# Editing a nanobody against a Mut7-C domain protein

Our target is a bacterial ubiquitin Mut7-C domain-containing protein.

Target sequence: MALRLMLAATLRRYIPGYNGETGYEVSVEQASTVRDLCRQLRVPEKEVKLIMIDGVAAGWDSILTGNERVALFPPIGGG

Starting nanobody, numbered sequentially rather than by an antibody scheme: EVQLVESGGGLVKPGGSLRLSCAASGFTDSDRPMAWFRQAPGKEREFVSAILRKGMKLYADSVKGRFTISRDNAKNSLYLQMNSLRAEDTAVYYCAAAKNGDYSPFTEEYYAYWGQGTLVTVSS

Co-folded model of the target and the binder:
Amino acid sequence: MALRLMLAATLRRYIPGYNGETGYEVSVEQASTVRDLCRQLRVPEKEVKLIMIDGVAAGWDSILTGNERVALFPPIGGG
Amino acid sequence: EVQLVESGGGLVKPGGSLRLSCAASGFTDSDRPMAWFRQAPGKEREFVSAILRKGMKLYADSVKGRFTISRDNAKNSLYLQMNSLRAEDTAVYYCAAAKNGDYSPFTEEYYAYWGQGTLVTVSS
């Protein structure tokens, strides 16, 4: 079971070996938040403007159980 | 005092399998991030796989689908199951454990404790 992390644009720099077509698979065994995921992977929260989970807008405290498609988008044009 | 001791390396033919073990002692945090790195002759040491807090697992793209990281907290041991081995997997494999820091878990600087390494040779 794997969560699929999709990163837009400049956020891809934080994941070595990121695949632009398939994203990056992360195995998540215990419930955690989007915030915890980013903190552990060292994706800076300040550089993430929008969070989507399975195509629906979500927040930093949204719960992940390990099967989701999580997309992170940076600010566009200023911040 | 923290100690990490790798074992399970050896000679294996291409397509074969090997299971590496890392015995950890001296840790009080059983959920401490741990990782495997490897260093092939003439190359810099590179990330292979990590298990982070709450069981989050990471893999280098070159080993995804072939290697599986796992941890047995009762035995204080980290494992790397390596299947479908290739010649380019030949390297000294190192077990590592985090202390805490601002670095990415994909980098050596994230890990403060290291074992001595175990050699894996994939050759006909």

Every structure and binding effect here is predicted, not measured.

## Ala112→Gly

We begin in the binder's CDR3, where Ala112 has no lasting contact with the target. In our computational screen, Ala112→Gly is predicted to leave binding about unchanged. Glycine makes no lasting contact either. The parent, our best design so far, remains the starting sequence.

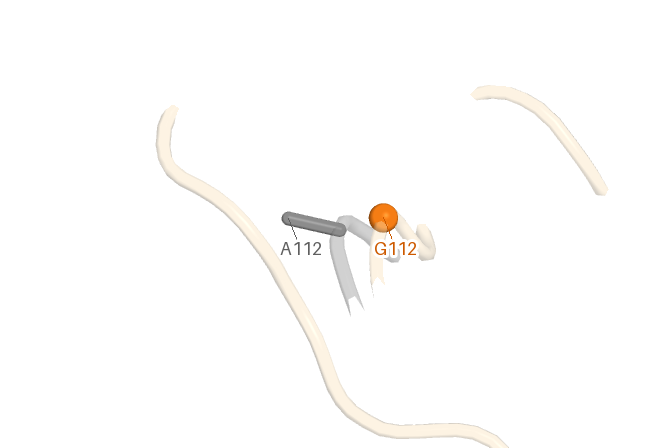
Ala112→Gly, with the old side chain gray and the new orange; target residues, otherwise blue, are too distant to appear. Throughout, dashed lines are the polar contacts of just the one model drawn; a bond that most other predictions lack is treated as absent in the text.

## Lys54→Ser + Pro105→Leu

Binder Lys54 lies against target Gln30, their backbones hydrogen-bonded, while Pro105 rests on target Leu41 and Arg42. We change both, and the predicted outcome is a large decline in binding. The candidate has no reliable bound structure, and we cannot divide the blame.

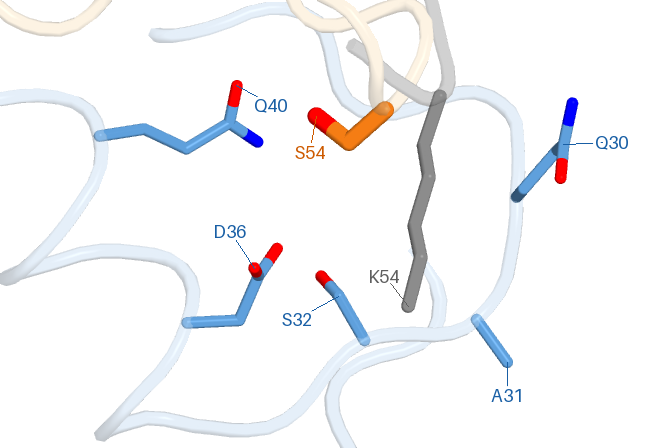
Lys54→Ser, overlaid on the parent's pose near target Gln30, Asp36 and Gln40.

## Tyr103→Gln + Pro105→Trp

Next we replace that proline along with Tyr103, whose backbone hydrogen-bonds to target Arg42. Modelling places the pair far below the parent. No clear pose emerges; tryptophan may be too bulky for the proline's place.

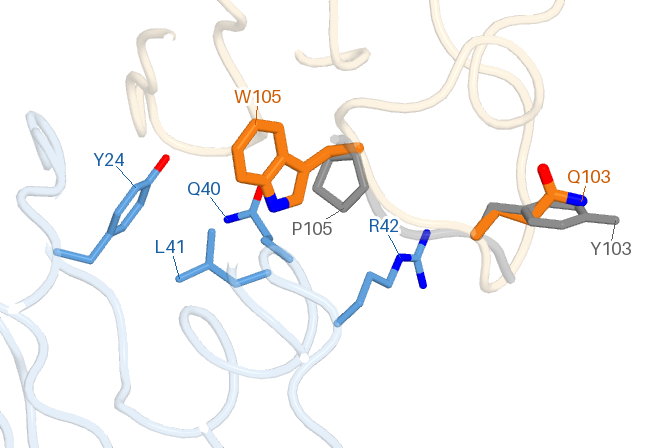
Tyr103→Gln + Pro105→Trp beside target Tyr24, Leu41 and Arg42.

## Tyr103→Arg

Now Tyr103, with its bond to target Arg42, changes alone. Arginine is predicted to leave binding much the same, so we keep the parent. The hydrogen bond survives, presumably because it uses the binder's backbone.

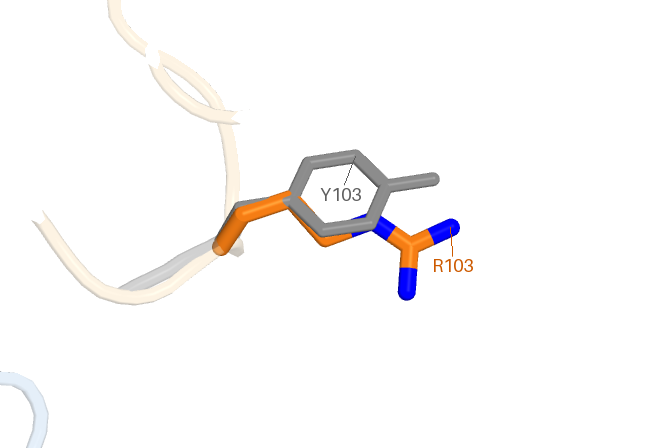
Tyr103→Arg, with no target residue near enough to draw.

## Lys54→Leu + Ser104→Leu

We put leucines in place of Lys54, the partner of target Gln30, and Ser104, which grazes target Leu41 and Arg42. The computed outcome is a decline. With the pose uncertain, contacts cannot tell us which edit is responsible.

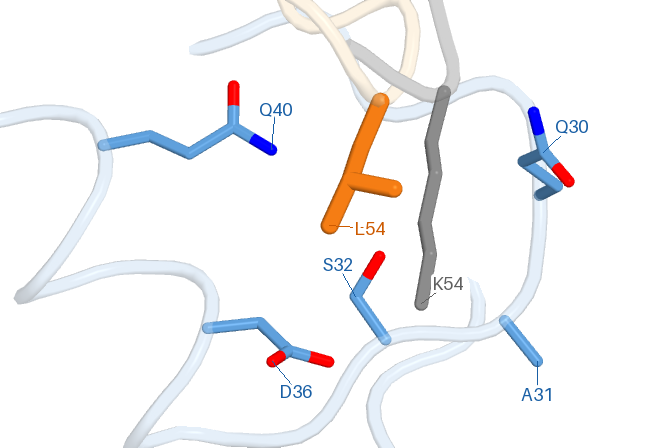
Lys54→Leu near target Gln30, Asp36 and Gln40.

## Leu52→Ile

In CDR2, Leu52 leans on target Gln40. The prediction puts isoleucine about level with the parent, which stays. Ile52 keeps that packing. Binder Lys54 gains a salt bridge to target Asp36, while binder Arg53 loses its backbone hydrogen bond to target Gln40, perhaps an even trade.

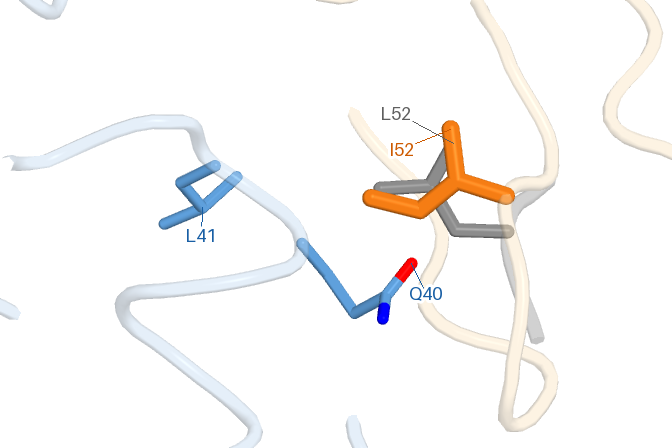
Leu52→Ile beside target Gln40 and Leu41.

## Gly55→Val + Lys57→Asn

Binder Gly55 brushes target Ser27 and Glu29. Binder Lys57 packs against that serine, pairs backbones with it and forms a salt bridge with the glutamate. Together, these edits are predicted to weaken binding greatly. We get no dependable pose. Losing the charge pair could explain this, as could crowding by a branched valine.

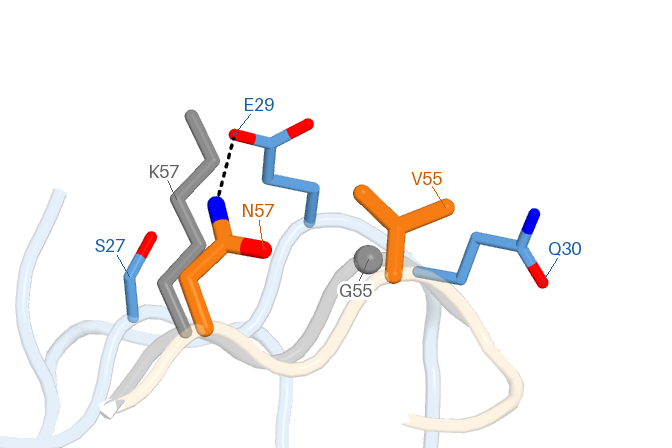
Gly55→Val + Lys57→Asn near target Ser27, Glu29 and Gln30.

## Met56→Leu

Binder Met56 nestles against target Val26, Leu37 and Gln40. We swap in leucine, and the expected outcome is essentially no change, so it is not kept. Leu56 holds those contacts and adds target Val28. Either side chain seems to suit this largely hydrophobic patch.

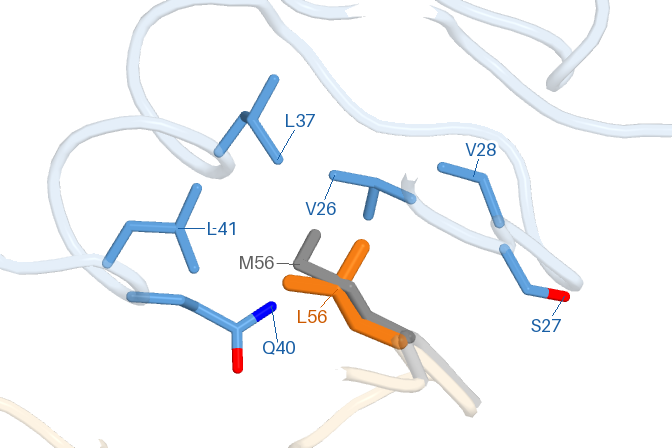
Met56→Leu among target Val26, Val28, Leu37 and Gln40.

## Met56→Leu + Pro105→Ile

Take that same edit and also replace Pro105, on target Leu41 and Arg42. Modelling ranks this candidate below the parent, without a settled pose. Since Leu56 alone is neutral, suspicion falls on the isoleucine, which lacks proline's backbone-constraining ring.

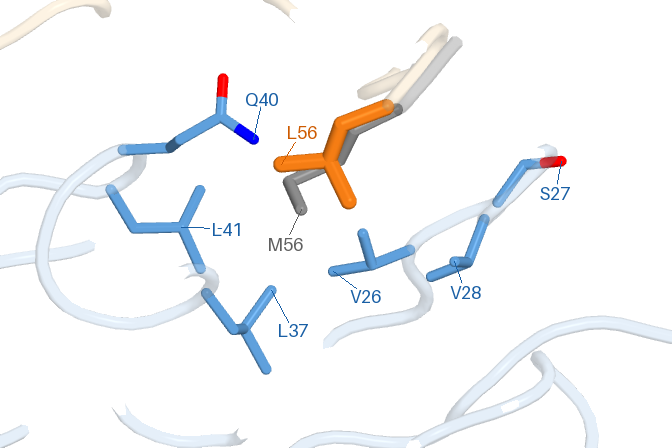
The Met56→Leu edit of this pair, near target Val26, Leu37 and Gln40.

## Leu58→His

Binder Leu58 sits against target Tyr24, Val26 and Leu41. Histidine here is predicted to weaken binding sharply. Its contacts are uncertain, but a polar ring probably fits poorly among these hydrophobic neighbours.

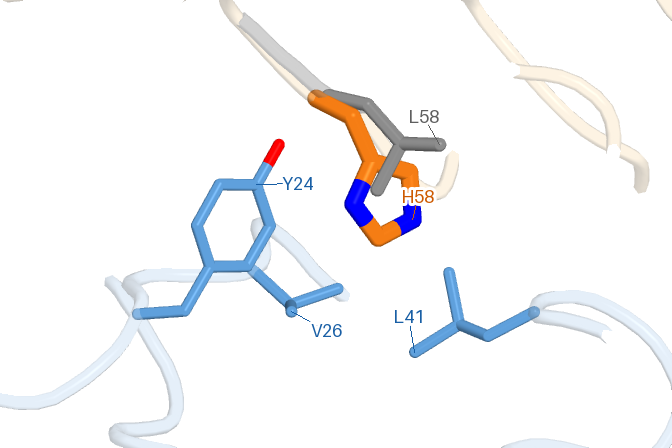
Leu58→His, overlaid on the parent's pose beside target Tyr24, Val26 and Leu41.

## Leu52→Tyr + Tyr103→Trp

We enlarge both Leu52, which touches target Gln40, and Tyr103, which bonds to target Arg42. The predicted outcome is a steep decline, with no trustworthy pose. Each position has tolerated another edit, so added aromatic bulk at either may be the trouble.

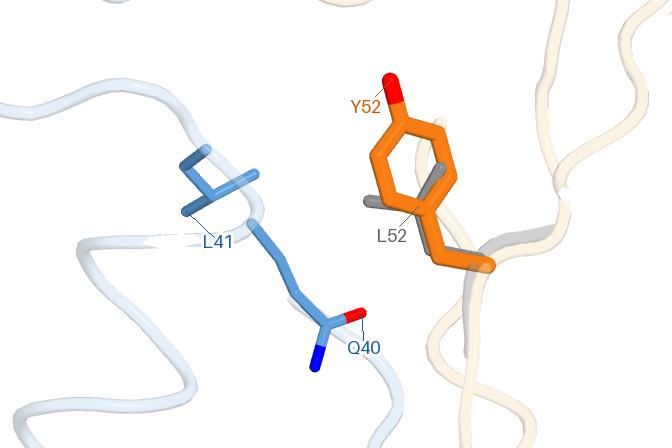
Leu52→Tyr beside target Gln40 and Leu41.

## Pro105→Val + Phe106→Trp

Binder Pro105 covers target Leu41 and Arg42, and its neighbour Phe106 covers target Ile15, Pro16 and Tyr24. The calculation places this double edit below the parent. The pose is unresolved; both replacements are hydrophobic, so shape may be what matters.

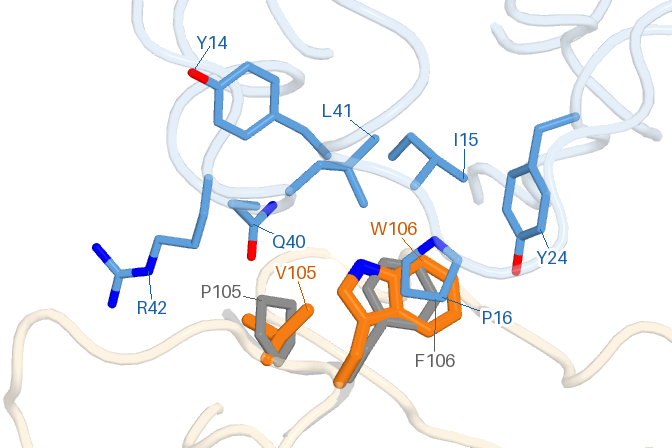
Pro105→Val + Phe106→Trp near target Ile15, Pro16, Tyr24 and Leu41.

## Pro105→Tyr

Here the proline on target Leu41 and Arg42 changes by itself. Tyrosine is predicted to weaken binding greatly, leaving no convincing pose. Every candidate lacking Pro105 has fallen behind, suggesting that its compact ring both fits this surface and shapes CDR3.

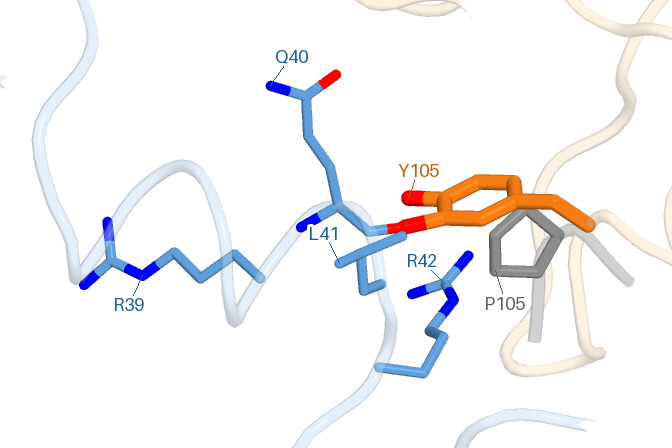
Pro105→Tyr beside target Gln40, Leu41 and Arg42.

## Met56→Leu + Asp102→Tyr

We again edit Met56, on the patch around target Val26, now with Asp102, which only skims target Arg42. The computed outcome is little change, and our parent is still the starting design. Leu56 again adds target Val28, while Tyr102 stays peripheral.

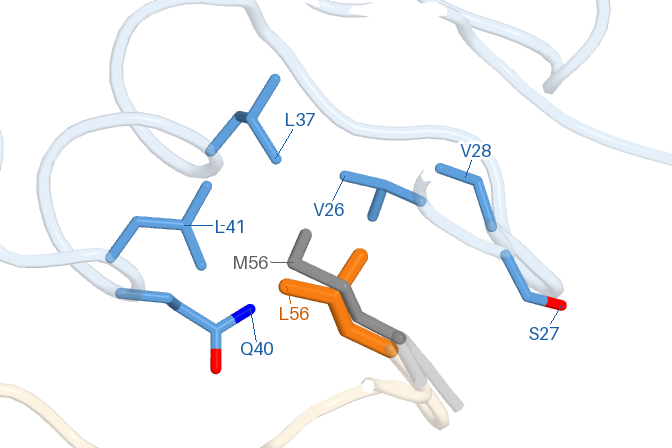
Met56→Leu in this candidate, among target Val26, Val28 and Leu37.

## Gly55→Arg

Back in CDR2, Gly55 has only glancing contact with target Ser27 and Glu29. Modelling places arginine above the parent, and this candidate becomes our new parent. The contacts remain faint and do not explain the gain, though attraction to the negative Glu29 is plausible.

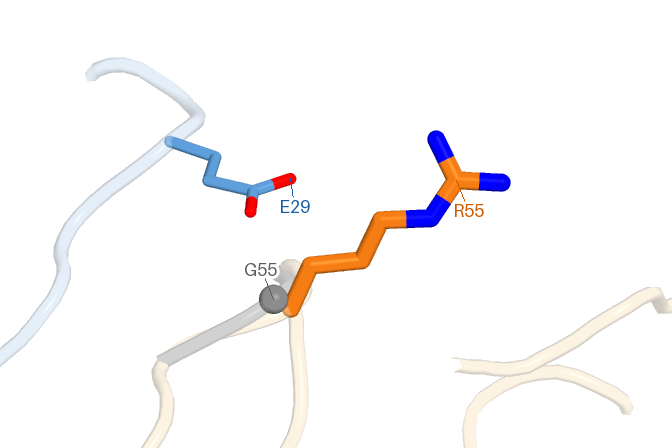
Gly55→Arg beside target Glu29.

## Tyr103→Arg + Phe106→Glu

In this parent, Tyr103 just grazes target Arg42, while Phe106 lies on target Ile15, Pro16 and Tyr24. The pair is predicted to strengthen binding, and we carry both edits forward.

Arg103 remains marginal. Glu106 gives up target Ile15, keeps the other two contacts, and hydrogen-bonds to target Tyr24 and the backbone of target Gly17. Binder Ser104 now presses on target Pro16, while binder Tyr59 loses its backbone bond to target Tyr24. Arg103 was neutral earlier, so glutamate's new bonds are the likelier cause, although we never see that edit alone.

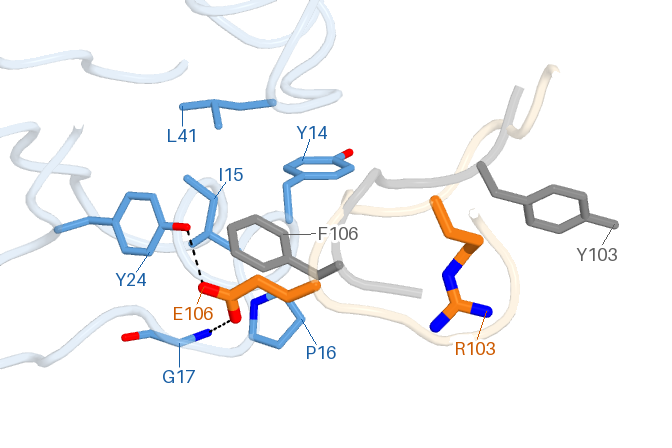
Tyr103→Arg + Phe106→Glu, with target Ile15, Pro16, Gly17 and Tyr24.

## Leu58→Tyr + Thr107→Val

We change Leu58, against target Tyr24, Val26 and Leu41, and Thr107, which scarcely reaches target Pro16. The predicted outcome is a large decline, so the parent stands. No firm pose results. As with histidine, a polar ring at 58 may fit badly, but the valine could contribute.

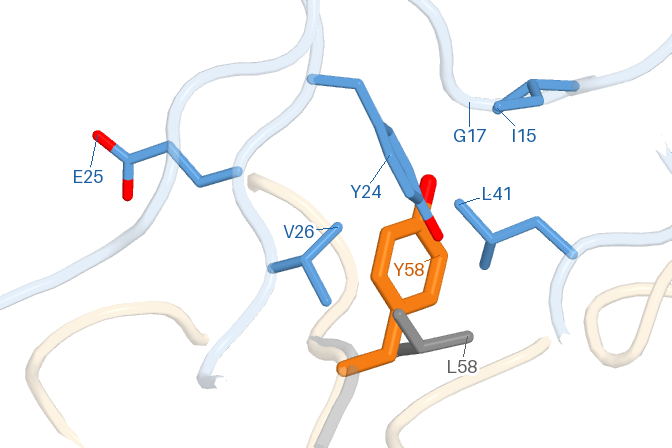
Leu58→Tyr, overlaid on the parent's pose near target Tyr24, Val26 and Leu41.

## Thr107→Arg + Ala112→Gly

Binder Thr107 lightly touches target Pro16, and binder Ala112 has no regular partner. The prediction puts this pair above the parent, and we keep both. Arg107 now rests against target Pro16, while Gly112 still lacks a partner. Given glycine's earlier neutrality, arginine's longer reach probably accounts for the gain.

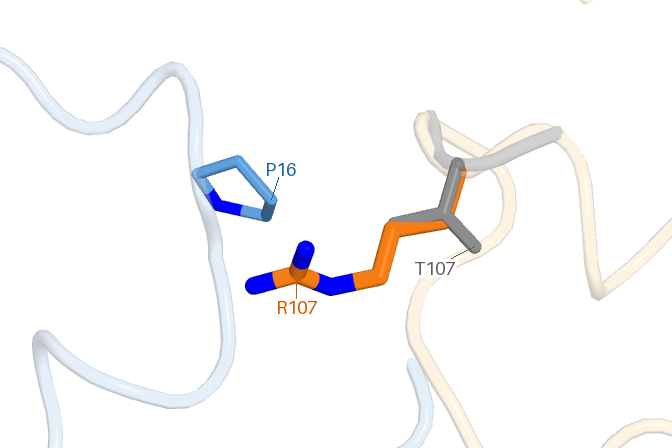
Thr107→Arg beside target Pro16.

## Gly55→Arg + Tyr103→Arg + Phe106→Glu + Thr107→Arg + Ala112→Gly

These edits give our best design, predicted to bind far better than the start, with a confidently modelled interface.

Final sequence: EVQLVESGGGLVKPGGSLRLSCAASGFTDSDRPMAWFRQAPGKEREFVSAILRKRMKLYADSVKGRFTISRDNAKNSLYLQMNSLRAEDTAVYYCAAAKNGDRSPEREEYYGYWGQGTLVTVSS

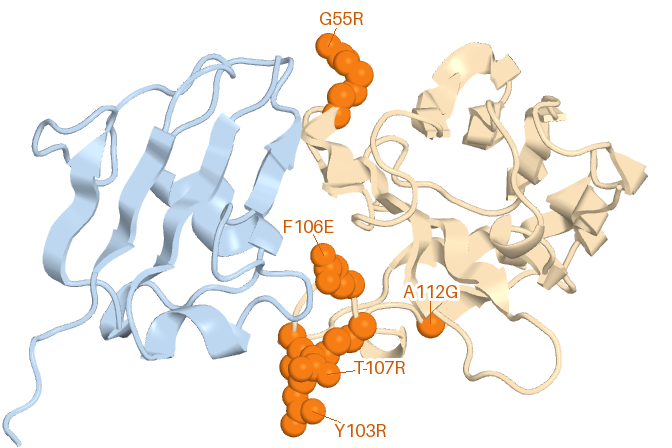
The final complex, with the target pale blue, the binder pale orange and the edited side chains as orange spheres.

So what does this target want? In CDR2, the predictions favor nonpolar, nonaromatic side chains, methionine or leucine at 56 and leucine at 58, over target Tyr24, Val26, Leu37 and Leu41. Leucine or isoleucine at 52 suits target Gln40. They also favor positive charge nearby: in the final model, binder Arg55 and Lys57 form salt bridges with target Glu29, and framework Lys64 forms one with target Glu25.

In CDR3, they favor proline at 105 on target Leu41, glutamate at 106 for hydrogen bonds to target Gly17 and Tyr24, and arginine at 107 against target Pro16. Binder positions 102, 103 and 112 appear more forgiving.

Above all, the predictions advise against replacing Pro105 or putting a polar ring at 58. Removing Lys54 or Lys57, or enlarging Leu52, also looks risky, though that evidence comes only from paired edits.